# Refining a minibinder against the PAN domain of At1g61610

The target is the PAN domain of At1g61610, a putative G-type lectin S-receptor-like serine/threonine-protein kinase from Arabidopsis thaliana. The binding site spans strands and loops that present hydrophobic side chains alongside exposed backbone.

Target sequence: CNQSLVAGQEDGFTVLKGIKVPDFGSVVLHNNSETCKDVCARDCSCKAYALVVGIGCMIWTRDLIDMEHFERGGNSINIRLA

Starting 79-residue minibinder: NPNPFEGVEPLTPAETEALRQRIIADGDEKGLFILENILEFLKEPHPLEEKAQNLRIFRRNFPESMERYEPFFIAMLAQ

Backbone model:
């Protein structure tokens, strides 16, 4: 983060689908009109975000551990690139 | 614990409303957040593994609220 000062450029995220989300994610109670992506993107310590059905917006600012691939169902997690 | 929903009788709509009013009276904003998200979740069927994942997330993020109401939330999810 703090990497590009080119106008309109922001960190990208890649998605992993069908997963058990990692441990130690934080639930965002108030997005204040921001998307879940925006909450994560503006926080340089945020490594990933997810919209988890039945929970809402989650972000991870720690190492992404204990992710597992569910054979059925699961959630998408968006992982910050570089 | 194995299947936390095994043998658990689901809450009725009246019991769910009573829970809502208790949480409001307790002033537990996080508990109400959990309740409303479970209700949204239950609008569609979900596998056991997703229900269990969500319970773990709620326990970790809202330990005080879950200590108060978790058996009721388990009963909501038991349907």
């Amino acid at each position: 983060c703090n990497q590009s000062l080119v106008a309109g450029q922001e960190d990208g995220f890649t998605v992993l689908k069908g997963i058990k989300v990692p441990d130690f994610g934080s639930v965002v109670l108030h997005n204040n009109s921001e998307t879940c992506k925006d909450v994560c993107a503006r926080d340089c310590s945020c490594k990933a975000y997810a919209l988890v059905v039945g929970i809402g917006c989650m972000i991870w600012t720690r190492d992404l551990i204990d992710m597992e691939h569910f054979e059925r169902g699961g959630n998408s997690i968006n992982i910050r690139l570089a | 614990n194995p299947n936390p929903f095994e043998g658990v009788e689901p809450l009725t709509p009246a019991e769910t409303e009573a829970l809502r009013q208790r949480i409001i009276a307790d002033g537990d904003e996080k508990g109400l957040f959990i309740l409303e998200n479970i209700l949204e979740f239950l609008k569609e069927p979900h596998p056991l593994e997703e229900k269990a994942q969500n319970l773990r997330i709620f326990r970790r993020n809202f330990p005080e609220s879950m200590e108060r109401y978790e058996p009721f939330f388990i009963a909501m999810l038991a349907q």

The binder meets this site mainly through helices 2 and 3. Each step tests one or more replacements on the template, the best design so far. All structures and changes in binding are computed, not measured.

## The helices over target Val53, Gly54 and Ile55

Step 1 tests p.Asn54Leu in helix 3, and the variant is predicted to engage the target less strongly than the template. Binder Asn54 hydrogen-bonds to the backbone of target Val53 and rests against Ile55. Leucine touches target Gly54 and Ile55, but its side chain cannot form that bond, which may explain the loss. Asparagine stays.

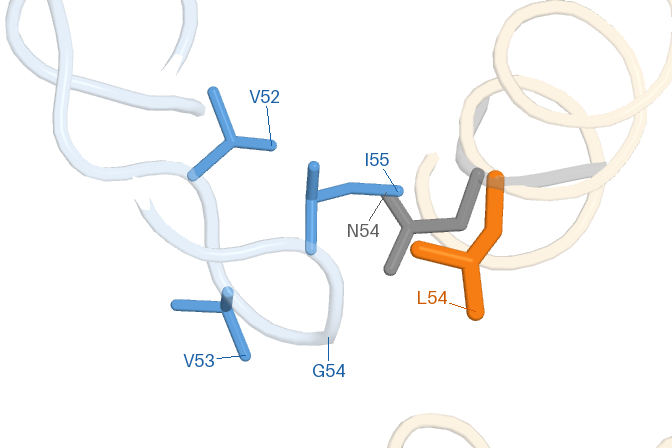
Binder p.Asn54Leu beside target Val53, Gly54 and Ile55, with the old side chain gray, the new one orange and target residues blue. Only one of the repeated predictions is pictured each time, with dashes for its possible hydrogen bonds; some don't hold up in repeat predictions, and the text doesn't count them.

In step 2, p.Asn37Arg in helix 2 appears to improve predicted binding slightly. Asparagine lies against target Gly54 and Ile55, whereas the longer arginine both touches Ile55 and hydrogen-bonds to its backbone. That bond plausibly supplies the small gain, and Arg37 enters the template.

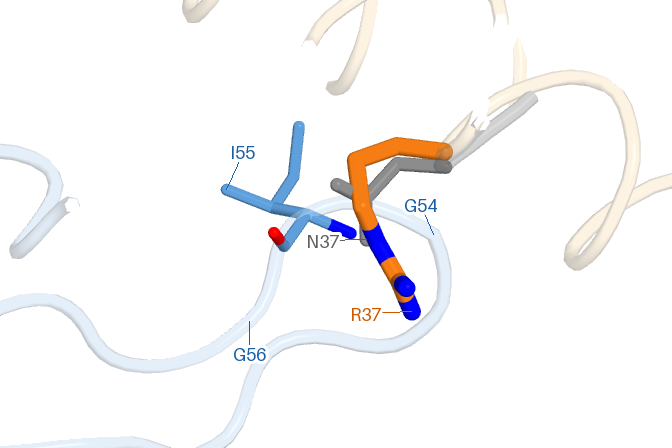
Binder p.Asn37Arg with target Gly54, Ile55 and Gly56.

## Along helix 3

Step 3, p.Glu50His, gives roughly equal predicted affinity. Histidine preserves glutamate's hydrogen bond to the target Gly74 backbone, adds one to the Arg72 backbone, and leans on Phe70, Gly73 and Gly74. The extra contact with this loop brings no evident benefit, so the binder keeps Glu50.

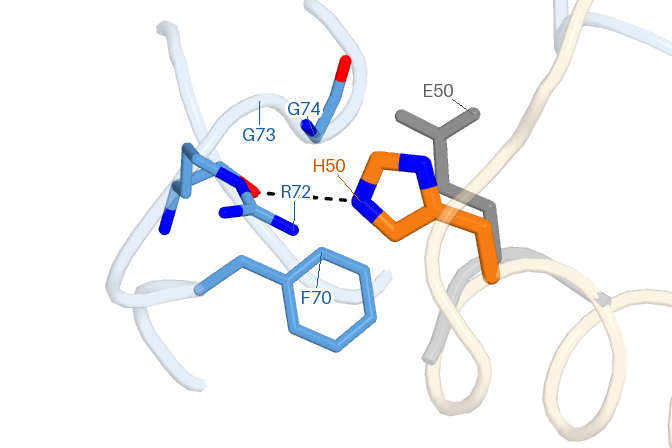
Binder p.Glu50His with target Phe70, Arg72, Gly73 and Gly74.

The p.Phe58His variant of step 4 is expected to engage the target about as strongly as the template. Either ring sits against target Ile55. Elsewhere, binder Arg37 gains contact with target Gly54, while binder Asn54 loses its hold on target Val53 and Ile55. These and other shifts may cancel out, and histidine is not adopted.

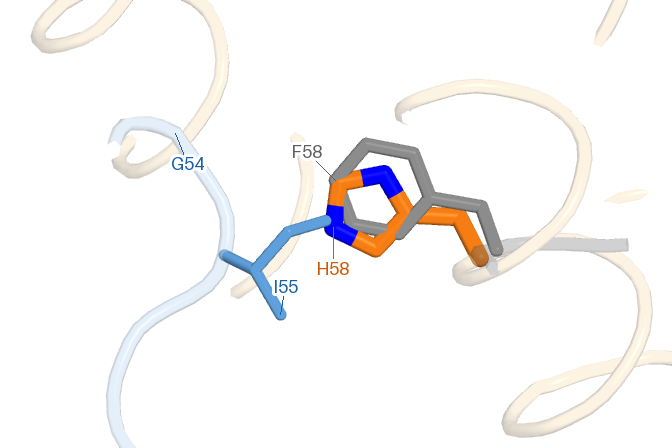
Binder p.Phe58His with target Gly54 and Ile55.

In step 5, p.Phe58Arg appears to improve modelled binding. Arginine maintains the packing against target Ile55 and adds a hydrogen bond to the Gly54 backbone, while binder Arg37 also settles against Gly54. Neither phenylalanine nor histidine makes this bond, suggesting that the position rewards a long aliphatic stem ending in a donor. Arg58 joins the template.

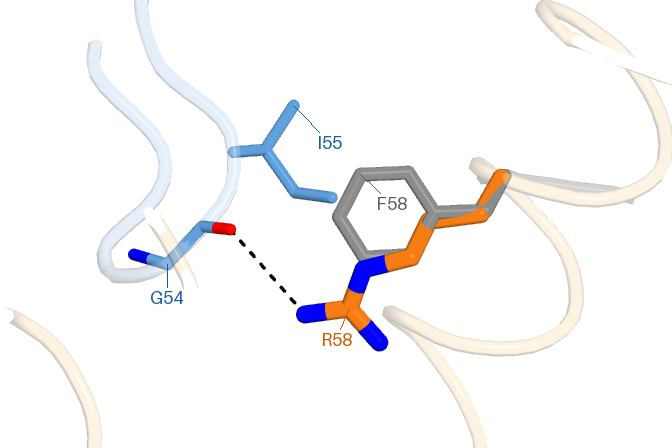
Binder p.Phe58Arg with target Gly54 and Ile55.

## Helix 2 and its neighbours in helix 3

Step 6, p.Arg37Gln/p.Glu40Thr/p.Arg58Phe, brings a predicted loss of affinity. Binder Gln37 touches target Ile55 but not Gly54, and Phe58 gives up the bond to the Gly54 backbone. Position 40 has no stable target contact in either form. Undoing step 5 probably contributes, although the replacements are not separated here. A new salt bridge from binder Arg56 to target Asp23 does not rescue the variant, and the template stands.

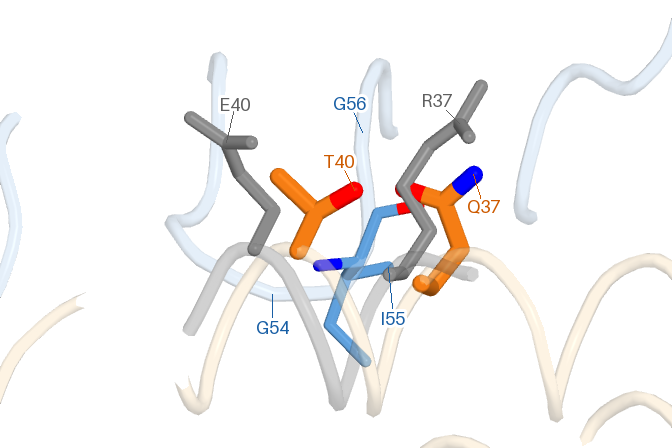
Binder p.Arg37Gln/p.Glu40Thr with target Gly54, Ile55 and Gly56.

In step 7, p.Phe33Tyr appears to have little effect on predicted binding. Phenylalanine covers target Val27 and Leu29. Tyrosine keeps the Leu29 contact and hydrogen-bonds to the target Ile55 backbone, but lets go of Val27. This looks like an even trade, and the template is unchanged.

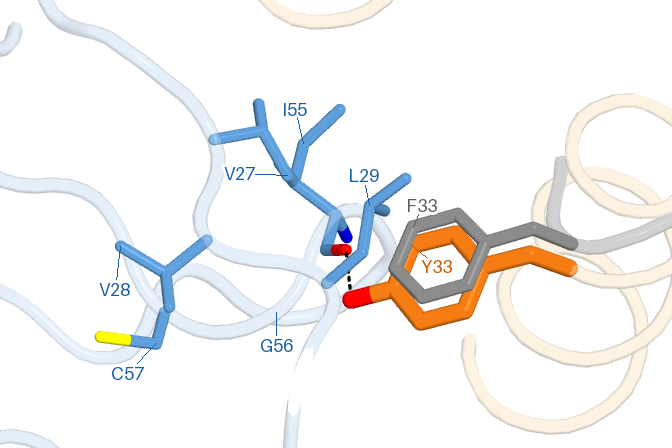
Binder p.Phe33Tyr with target Val27, Leu29 and Ile55.

Step 8 tests p.Phe41Leu, which is computed to bind about as strongly as the template. Both side chains lie against target Val53 and Gly54, so an aromatic ring seems unnecessary for this hydrophobic contact. The binder retains Phe41.

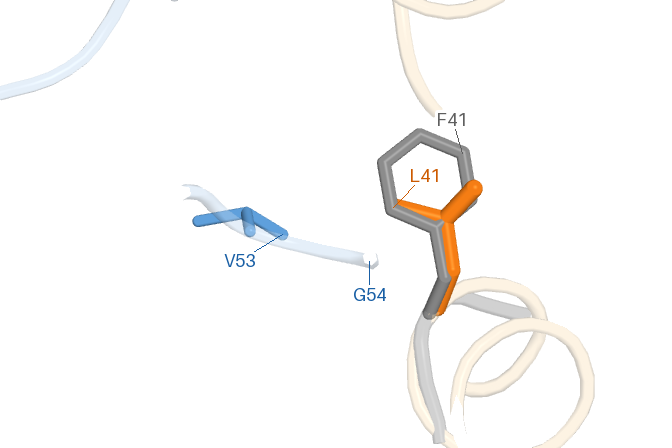
Binder p.Phe41Leu with target Val53 and Gly54.

Step 9, p.Ile38Asn/p.Phe41Gln/p.Asn54Ile, produces a large predicted loss of affinity. Binder position 38 loses its glancing contact with target Gly54, Gln41 no longer reaches target Val53, and Ile54 cannot bond to the Val53 backbone. Two hydrophobic residues turn polar while a polar one turns hydrophobic, probably spoiling both packing and hydrogen bonding. No single replacement can be blamed, and none is kept.

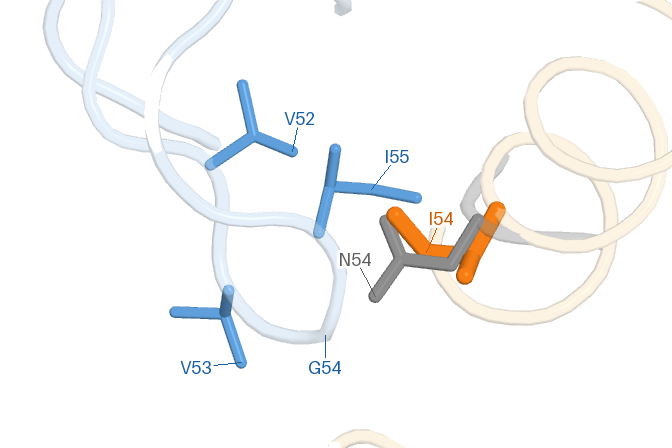
Binder p.Asn54Ile with target Val53, Gly54 and Ile55.

## Helix 3 and the loop beyond it

The p.Ala52Gln variant of step 10 is predicted to hold the target about as well as the template. Neither residue makes lasting contact with the target, which fits the neutral result. Alanine remains in the template.

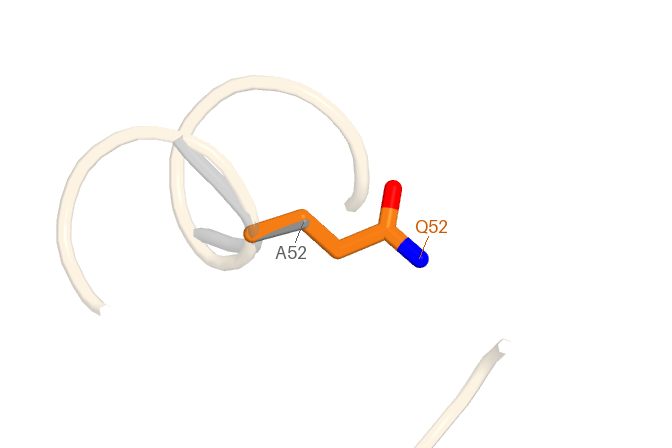
Binder p.Ala52Gln, with no target residue near enough to draw.

In step 11, p.Phe62Met in the loop appears to impair predicted binding slightly. Methionine touches target Val27 and Leu29, as phenylalanine does, so the local contacts do not explain the difference. Farther away, binder Glu49, Glu50 and Gln53 lose contacts, hinting that the rigid ring helps to seat helix 3. Phe62 stays.

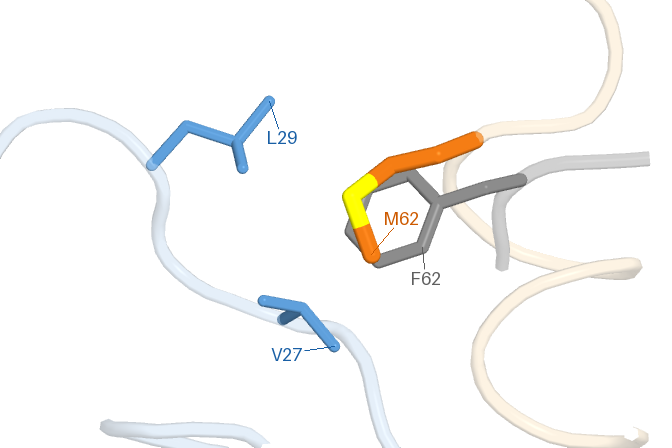
Binder p.Phe62Met with target Val27 and Leu29.

Step 12, p.Asn54Phe, causes a large drop in predicted affinity and is discarded. The variant cannot be placed reliably on the target, so its contacts are unknown. Like leucine and isoleucine, phenylalanine cannot reproduce asparagine's bond to the target Val53 backbone, and its bulk may also crowd the interface.

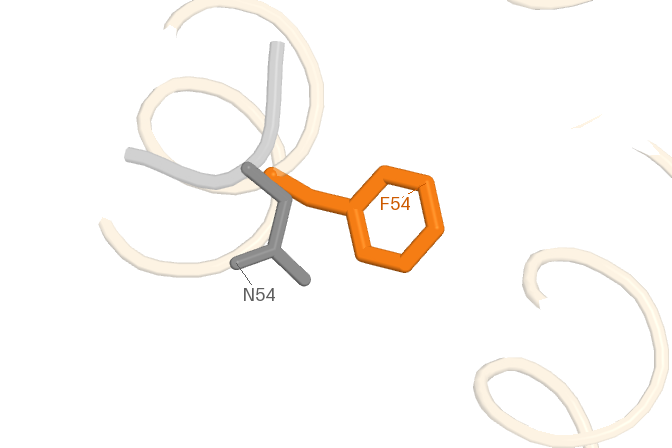
Binder p.Asn54Phe, with the old binder superimposed on the new pose and no target residue near enough to draw.

## Across the face from target Val27 to Met58

The step 13 variant, p.Phe33Tyr/p.Ala52Gln/p.Phe72His, is predicted to engage the target slightly more strongly than the template. Here binder Tyr33 bonds to the target Ile55 backbone while keeping contact with both Val27 and Leu29. Binder positions 52 and 72, the latter in helix 4, make no persistent target contact before or after. The first two replacements are neutral alone and the third is untested alone, so the source of the gain is unresolved. All three enter the template.

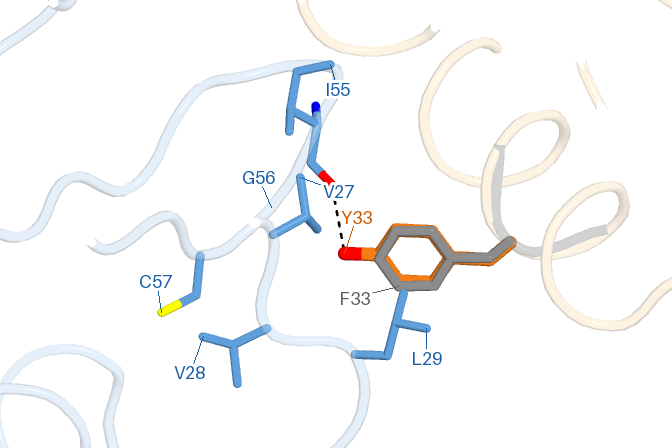
Binder p.Phe33Tyr beside target Val27, Leu29 and Ile55.

In step 14, p.Lys30His/p.Ile57Trp/p.Arg58Leu appears to impair computed binding severely. In the template, Lys30 rests on target Leu29, Ile57 fits against target Ile55 and Met58, and Arg58 bonds to the target Gly54 backbone. The variant has no trustworthy modelled placement. Tryptophan's bulk and the loss of the arginine donor are possible causes, but neither is isolated. The set is dropped.

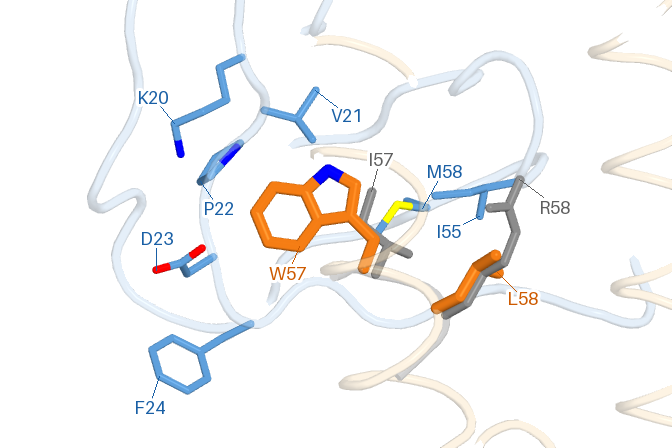
Binder p.Ile57Trp/p.Arg58Leu with target Val21, Phe24, Ile55 and Met58.

Step 15, p.Tyr33Leu, lowers predicted affinity. Leucine only grazes target Leu29, losing both the Val27 contact and the bond to the Ile55 backbone. Because phenylalanine and tyrosine perform alike in step 7, the missing aromatic ring probably matters more than the missing hydroxyl. Tyr33 stays.

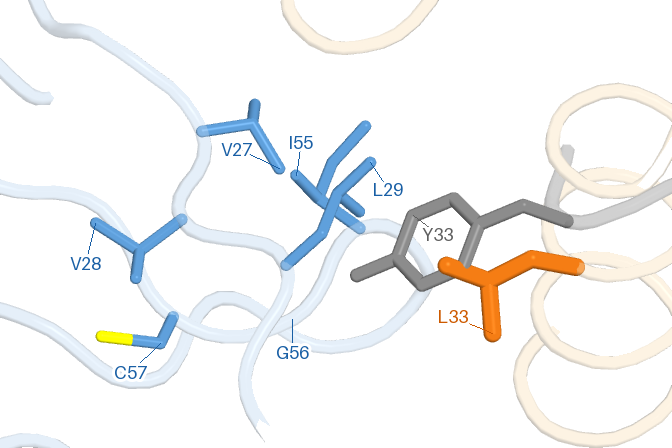
Binder p.Tyr33Leu with target Val27, Leu29 and Ile55.

## The interface as a whole

The best design comes from step 13 and carries p.Phe33Tyr/p.Asn37Arg/p.Ala52Gln/p.Phe58Arg/p.Phe72His. Its predicted binding is far better than that of the starting design, and its interface is modelled with confidence.

Final sequence: NPNPFEGVEPLTPAETEALRQRIIADGDEKGLYILERILEFLKEPHPLEEKQQNLRIRRRNFPESMERYEPHFIAMLAQ

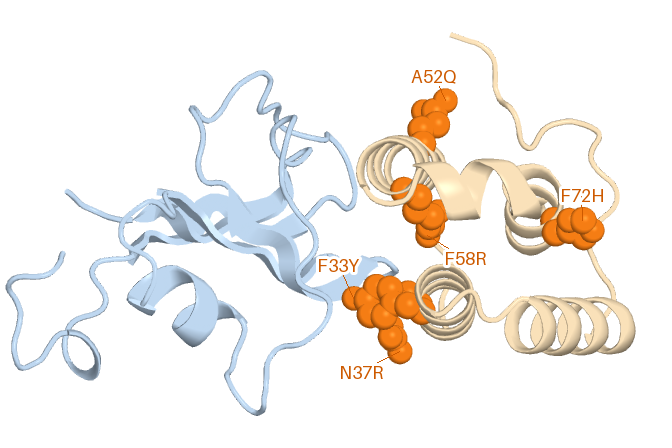
The final complex, with the target pale blue, the binder pale orange and side chains that differ from the start as orange spheres.

The predictions favor a binder that covers the hydrophobic surface around target Ile55 while hydrogen-bonding to the nearby backbone. At binder position 54 they prefer compact, polar asparagine, and at 58 an arginine long enough to reach target Gly54. Arginine at 37 helps slightly, though only its packing, and not its initial backbone bond, survives in the final model.

Around this core, the models favor aromatic rings at binder positions 33 and 62 over target Val27 and Leu29, and accept phenylalanine or leucine at 41. Binder Ile57 adds packing, and Gln53 and Asn61 add backbone bonds, but their individual importance is untested. The predictions argue against hydrophobic replacements at 54, giving up Arg58, and removing the rings at 33 or 62.